Nanobody replacements against a Sorangium cellulosum helix-turn-helix protein

The chemical problem at this site was to cover hydrophobic side chains while accommodating the charges, amides and backbone groups scattered among them. The target was a DNA binding HTH domain-containing protein from Sorangium cellulosum, and the site spanned both helices and loops.

Target sequence: MGGMGETSPGRAPPPPPPSSDRRVETSLDAHKASERERILVALSSCNWNRVKAAQVVGLPRRTFYRRLKEYGIQ

Starting nanobody (VHH): QVQLQESGGGSVQAGGSLKLSCAASGRGFIILNMGWFRQAPGQDREFVATISLGGDTDYADSVKGRFTISRDNAKNTGYLQMNSLKPEDTAVYYCAAIALILGPGHYLEAYWGQGTQVTVSS

The predicted pose of the binder on its target:
């Protein structure tokens, strides 16, 4: 399952029982999908003002910009 | 799913004007925010302008007073009127949108167009 798709909405159901590596990947995938959604909500609420959206999400500006690139938003 | 298609790009002399359009198509969506970004060769993609569903706008400092963003919600189409163009405005211009995707559960998603070239000669 390791679906890290950048084009999907970013939410996946829990995977089957895994080895410890798969469990770590599944937990990271769920965290990223949740963070991606929070970032999109913040960007929309702030009319794409990235400085304000970073404050709403609670991330330092550099980290926020890095997440935008990572998540295929910018 | 949503598809964004830019149009209106081309070549123009410095001081000229162009109007870009971005049409959103698909089913089961509402466009919340539309925006324009641009990318010149060898540079990162740069924010240009944005407009909210309610009509609130914001612009990069480099284009304020020269560019105007607008939208026609009935047509799911955004526009960028670019006046007083300079060679520094030469770039590929991308339309972007944040949409509410309708379904059993609603969610937000970002979409990008494929880009339209704007070239401003001196």
């Amino acid at each position: 399952m390791g679906g890290m798709g950048e084009t999907s909405p970013g939410r996946a159901p829990p995977p089957p029982p895994p080895s410890s590596d798969r469990r770590v990947e599944t937990s990271l995938d769920a965290h990223k999908a949740s963070e991606r959604e929070r970032i999109l909500v913040a960007l929309s609420s702030c009319n794409w003002n990235r400085v304000k959206a970073a404050q709403v999400v609670g991330l330092p500006r550099r980290t926020f910009y890095r997440r935008l690139k990572e998540y295929g938003i910018q | 799913q949503v598809q964004l298609q830019e149009s209106g790009g081309g070549s123009v002399q410095a001081g000229g004007s162009l109007k870009l359009s971005c049409a959103a198509s698909g089913r089961g969506f509402i466009i919340l925010n539309m925006g324009w970004f641009r990318q010149a060769p060898g540079q990162d993609r740069e924010f240009v302008a944005t407009i909210s569903l309610g009509g609130d706008t914001d612009y990069a400092d480099s284009v304020k007073g020269r560019f105007t963003i607008s939208r026609d919600n009935a047509k799911n189409t955004g526009y960028l009127q670019m006046n007083s163009l300079k060679p520094e405005d030469t770039a590929v211009y991308y339309c972007a949108a944040i949409a509410l995707i309708l379904g059993p559960g609603h969610y937000l998603e970002a979409y990008w167009g494929q880009g339209t070239q704007v070239t401003v000669s001196s």

Numbering is sequential along each chain and follows no antibody scheme. Initially, binder F37, A96 and I98 lay against target W48, while binder N33, T50, S52 and D56 hydrogen-bonded to target N47. In CDR3, L108 covered target L40 and V41, and E109 formed a salt bridge with target R36. Framework W112 met target I73 and Q74.

All structures and outcomes here were computed, and none was measured. Each mutant was built on the current lead and compared with it.

1. With D58T introduced, predicted affinity fell sharply. In CDR2, D58 had only grazed target N47 and N49, yet the mutant could not be placed reliably on the target. Threonine removed a charge and added a branch near the backbone, but such faint contacts did not explain so large a loss.

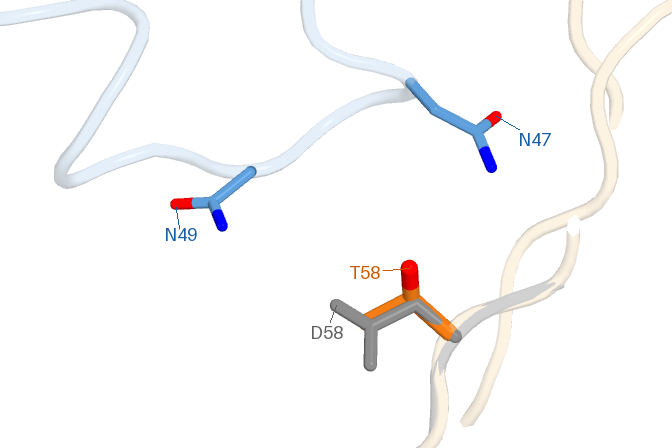
D58T overlaid on the earlier pose, with the old side chain in gray, the new one in orange, and target N47 and N49 in blue. Here and below, any dashes link polar atoms that lie close in one sampled model; the text goes by what most predictions agree on, which may be fewer bonds.

2. D58N/L108V seemed to hurt modelled binding. The pair neutralized the CDR2 aspartate and shortened the CDR3 leucine that had covered target L40 and V41. No dependable pose emerged, and neither replacement could be blamed individually. The starting design remained the current lead.

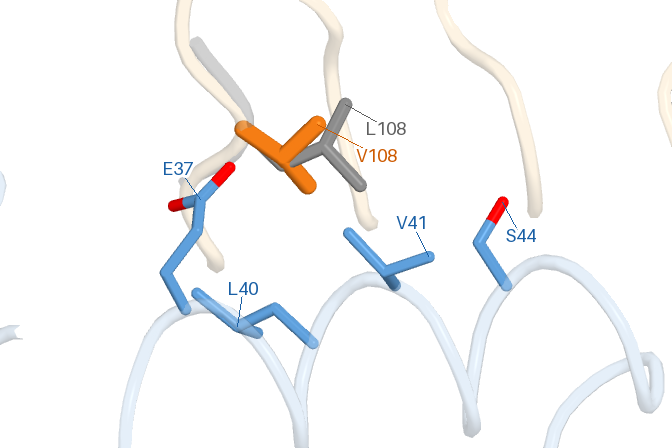
L108V overlaid on the earlier pose, beside target E37, L40, V41 and S44.

3. The check on G35P/L108V showed predicted affinity going up, and this mutant became the current lead. In CDR1, G35 had made no lasting contact, whereas proline set its nonpolar ring against target W48. Binder V108 touched target E37 and V41 and hydrogen-bonded to E37 through its own backbone. The pose shifted, bringing binder F47 onto target W48 and binder I98 and A110 onto target L40. Hydrogen bonds from binder N33 to target S44 and from binder T50 to target N47 were lost, so better hydrophobic coverage may have outweighed a polar cost.

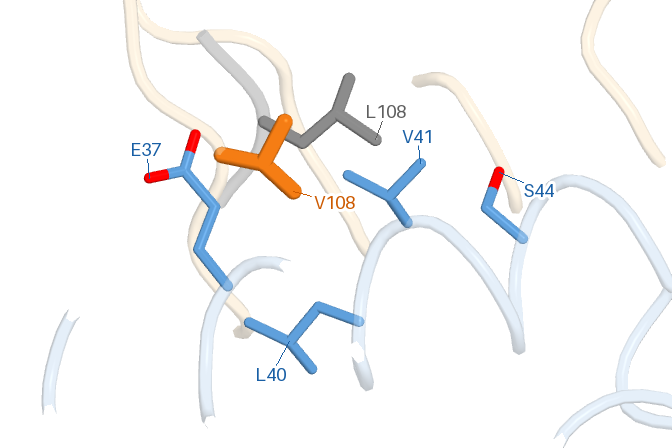
L108V with target E37, L40, V41 and S44.

4. N33A was classed as strongly affinity-reducing in the prediction. This CDR1 asparagine had rested on target S44 and hydrogen-bonded to target N47, and without it no convincing complex formed. A methyl group offers neither the reach nor the hydrogen bonding of an amide, which probably accounted for the loss.

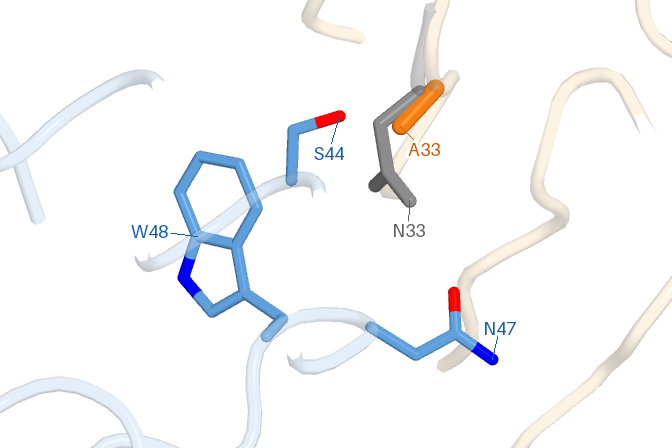
N33A overlaid on the earlier pose, near target S44, N47 and W48.

5. With D58N introduced, computed affinity rose, and the replacement was kept. Aspartate had merely brushed target N47, but asparagine, which can donate a hydrogen bond, engaged its backbone. The pose moved, and binder N33 regained its bond to the backbone of target S44. This new lead differed from the unfavorable second mutant only by G35P, which showed the value of the proline in that background.

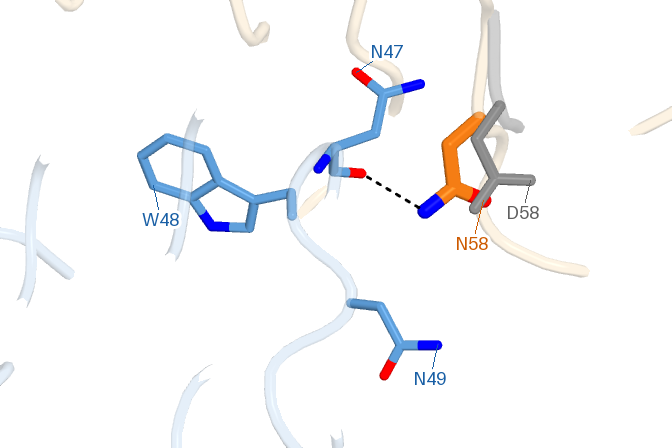
D58N with target N47, W48 and N49.

6. I51L/I98L appeared to hurt predicted binding badly, leaving no trustworthy pose. I51 in CDR2 had scarcely touched target N47, while I98 in CDR3 had spanned target L40, S44 and W48. Leucine is as large as isoleucine but branches farther out, so a shape mismatch at binder position 98 was plausible, although I51L could also have contributed.

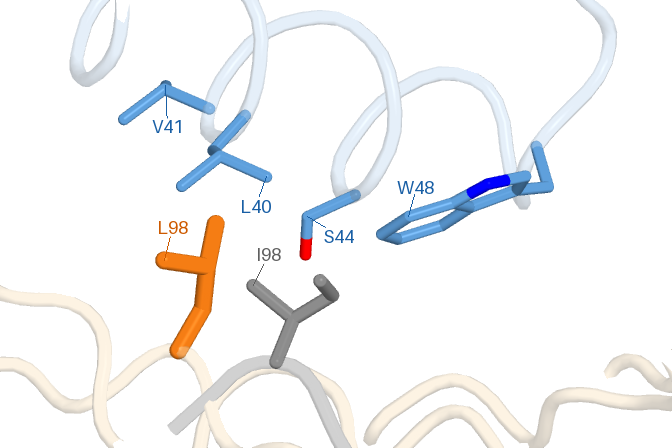
I98L with target L40, V41, S44 and W48.

7. For E109D/A110L, the affinity prediction pointed up, and both CDR3 replacements entered the current lead. The shorter D109 kept the salt bridge to target R36. Binder A110 had reached only target L40, but leucine extended to target I73 as well, a likely benefit of a larger hydrophobic group. Binder W112 gained a hydrogen bond to the backbone of target G72, while binder N33 lost its bond to the backbone of target S44.

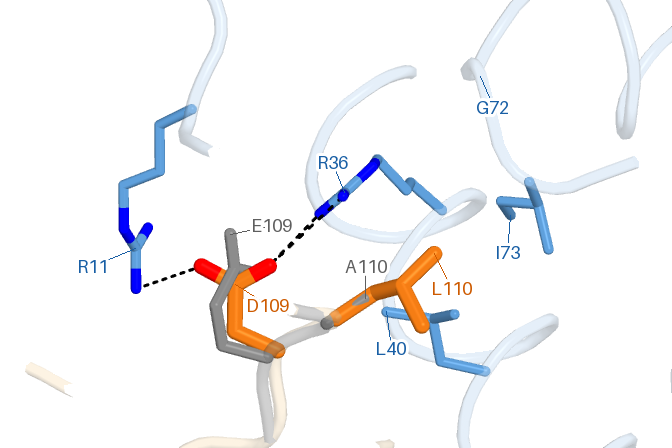
E109D/A110L, with the old binder overlaid on the new pose, near target R36, L40, G72 and I73.

8. I98V was classed as affinity-neutral in the model and was not adopted. Valine held on to target L40 and W48 but no longer reached target S44, whose backbone again bonded to binder N33. Keeping a hydrophobic, beta-branched side chain apparently mattered more than keeping its full length.

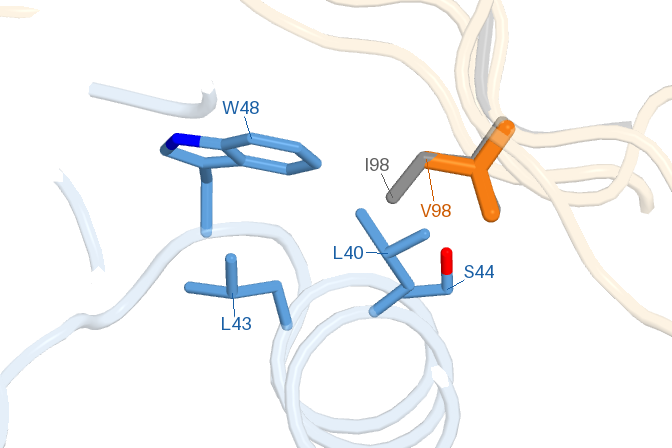
I98V with target L40, L43, S44 and W48.

9. With V108M/L110A introduced, expected affinity dropped steeply. In a shifted pose, binder M108 still touched target V41 but lost both the packing and the backbone hydrogen bond with target E37. Binder A110 retained target L40 and gave up I73. Either loss could have mattered, and this pair did not separate them.

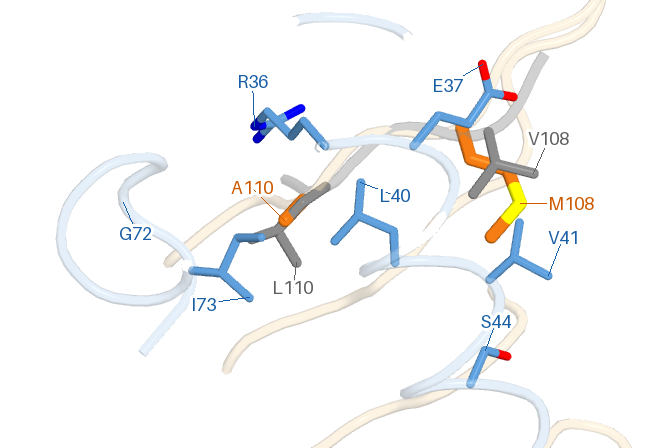
V108M/L110A with target E37, L40, V41 and I73.

10. N58D seemed to leave modelled binding unchanged, so N58 stayed. The hydrogen bond to the backbone of target N47 disappeared, while binder T50 picked up contact with target W48. The earlier advantage of asparagine therefore looked dependent on context, perhaps mattering less once CDR3 had changed.

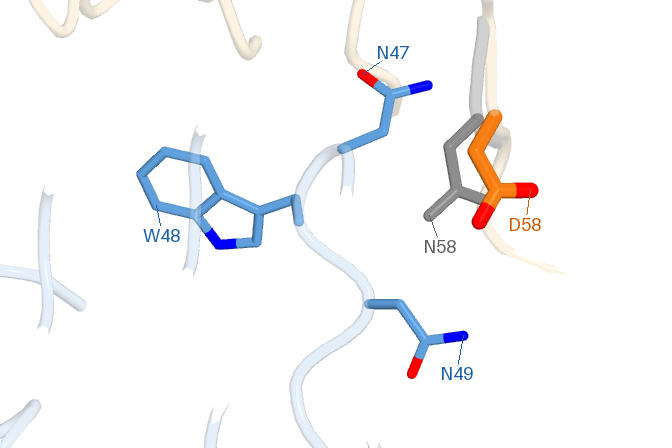
N58D with target N47, W48 and N49.

11. The check on L110V showed predicted affinity going down. Valine still met target L40 but fell short of target I73. Because this replacement came alone and preserved hydrophobic character, it supported the idea that binder position 110 needed enough length to reach both.

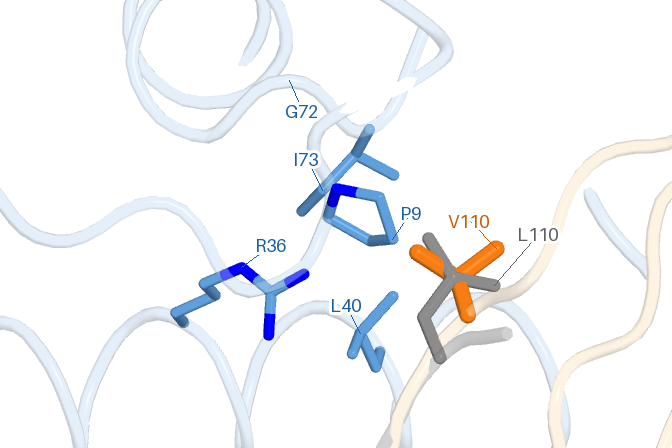
L110V with target R36, L40, G72 and I73.

12. T50Q/I98N was predicted to be strongly affinity-reducing, with no reliable placement on the target. T50 in CDR2 had lain against target N47, and binder I98 against target L40, S44 and W48. Burying a polar amide between leucine and tryptophan was probably costly, though the longer glutamine might also have crowded target N47.

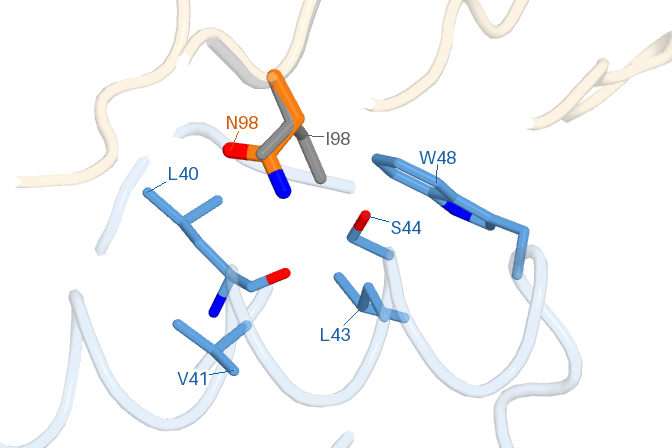
I98N overlaid on the earlier pose, near target L40, L43, S44 and W48.

13. With L110D introduced, computed affinity plunged and the pose became uncertain. Aspartate branches at the same carbon as leucine, but it is charged. Target L40 and I73, the leucine's former partners, presumably offered nothing to repay the cost of stripping water from a carboxylate.

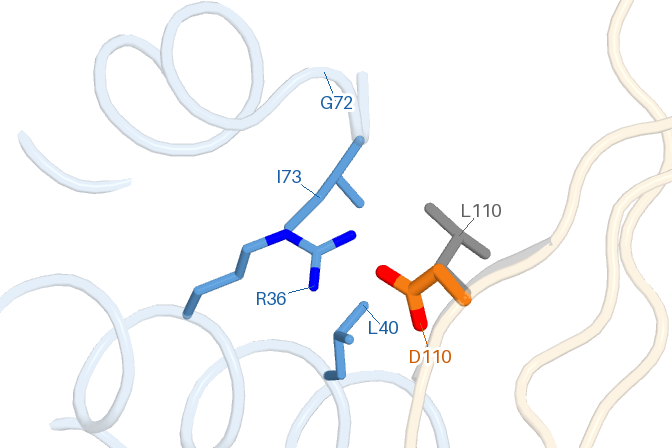
L110D overlaid on the earlier pose, near target R36, L40, G72 and I73.

14. N58S/L110Y looked binding-neutral in the prediction, and the current lead stood. Binder S58 lost the bond to the backbone of target N47. Tyrosine kept target L40 and I73, added W48, and hydrogen-bonded to the I73 backbone, while a shift in pose brought binder N33 against target W48. An aromatic ring thus seemed to fit at binder position 110, although the added contacts gave this pair no net gain.

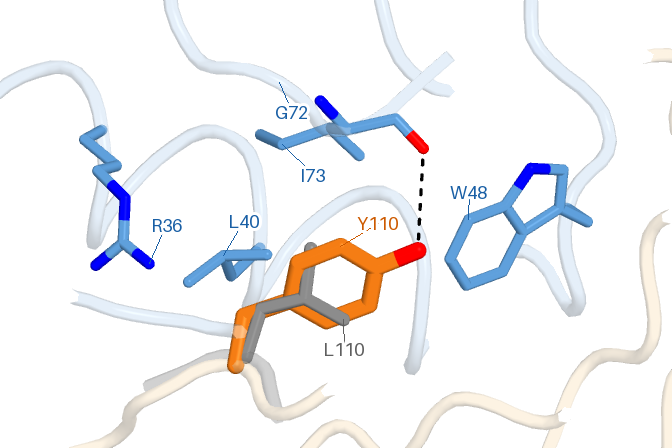
L110Y, with the old binder overlaid on the new pose, near target L40, W48 and I73.

15. For D56T/I98E, the affinity prediction pointed far down, and no credible complex emerged. D56 in CDR2 had bonded to target N47 through its own backbone, which threonine could in principle also do. Suspicion therefore fell more on the glutamate, a charge introduced beside target L40 and W48, but neither replacement was tried alone.

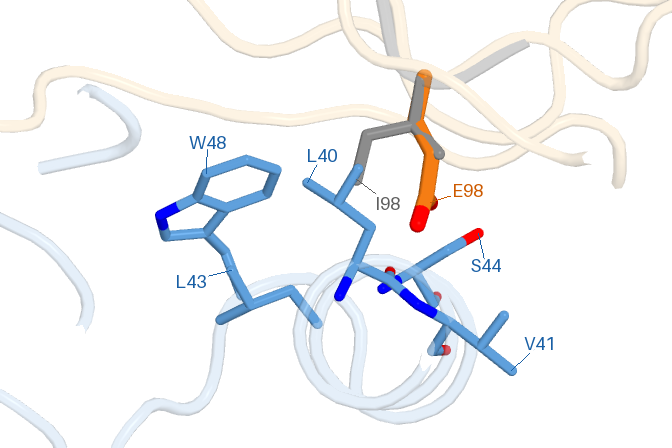
I98E overlaid on the earlier pose, near target L40, L43, S44 and W48.

16. L32S/P35K was classed as severely affinity-reducing in the model and had no well-defined pose. Within CDR1, L32 had only skimmed target S44, while P35 had pressed against target W48. A long, charged lysine was probably a poor substitute for the compact ring, though serine might also have disturbed the loop.

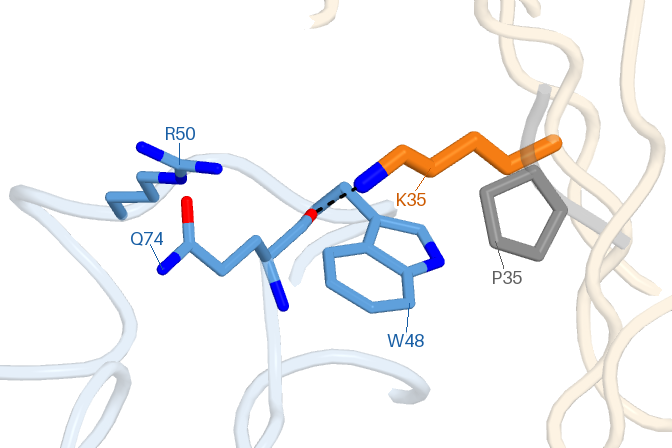
P35K with target W48, R50 and Q74.

17. With D109Q introduced, predicted affinity held steady, and D109 was retained. The salt bridge to target R36 became a hydrogen bond, and a new salt bridge appeared between framework D44 and target K69. A neutral polar partner for the arginine seemed sufficient, unless the new pairing had masked a loss.

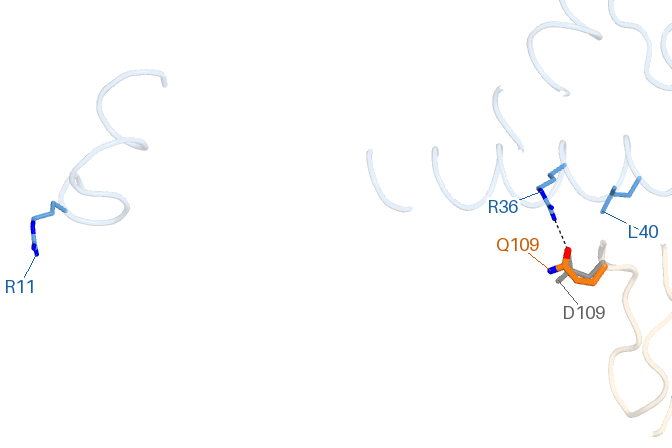
D109Q with target R11, R36 and L40.

18. S52G/Y107R seemed to make little difference to computed binding and was not carried forward. Before and after, CDR2 position 52 only brushed target N47, as CDR3 position 107 did target E37. The arginine formed no salt bridge despite the nearby opposite charge. The backbone of binder T57 gained a hydrogen bond to target N47, without evident benefit.

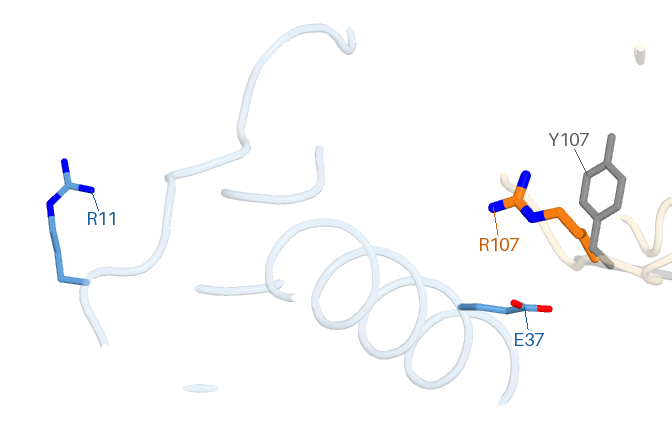
Y107R with target R11 and E37.

19. The check on N58D/P104R showed flat predicted affinity, leaving the current lead in place. As with N58D alone, the bond to the backbone of target N47 was lost and binder T50 met target W48. CDR3 position 104 had no persistent target contact as either proline or arginine, which probably explained its tolerance.

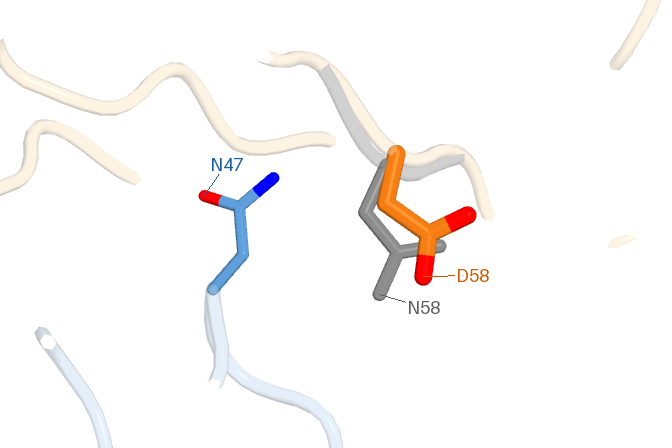
N58D, with the old binder overlaid on the new pose, beside target N47.

The best design overall was mutant 7, which carried G35P/D58N/L108V/E109D/A110L. Its interface was modelled with confidence, and it was predicted to bind far better than the starting nanobody.

Final sequence: QVQLQESGGGSVQAGGSLKLSCAASGRGFIILNMPWFRQAPGQDREFVATISLGGDTNYADSVKGRFTISRDNAKNTGYLQMNSLKPEDTAVYYCAAIALILGPGHYVDLYWGQGTQVTVSS

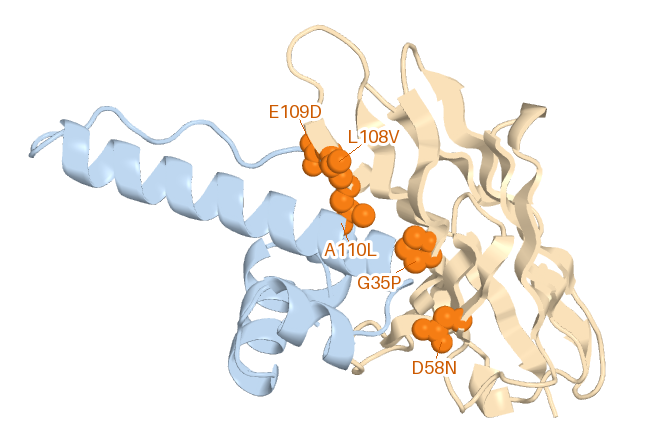
The whole final complex, with the target in pale blue, the binder in pale orange, and side chains that differ from the start as orange spheres.

The predictions favored a binder that covered target L40, W48 and I73 with well-fitted hydrophobic groups. On the binder, that meant proline at 35 alongside framework F37 and F47, beta-branched isoleucine or valine at 98, and a side chain at 110 long enough to span target L40 and I73, such as leucine or possibly tyrosine. Binder V108 against target E37 and V41, and binder W112 against target G72 and I73, completed that surface, although neither was tested alone.

Among polar contacts, the predictions favored keeping binder N33 against target S44 and N47. Binder position 109 accepted an acid or an amide opposite target R36, and position 58 accepted asparagine or aspartate in the final background, though threonine fared badly in the starting one. The clearest things to avoid on the binder were alanine at 33 and a short or acidic residue at 110. Paired replacements also cast doubt on leucine, asparagine or glutamate at 98, lysine at 35 and methionine at 108.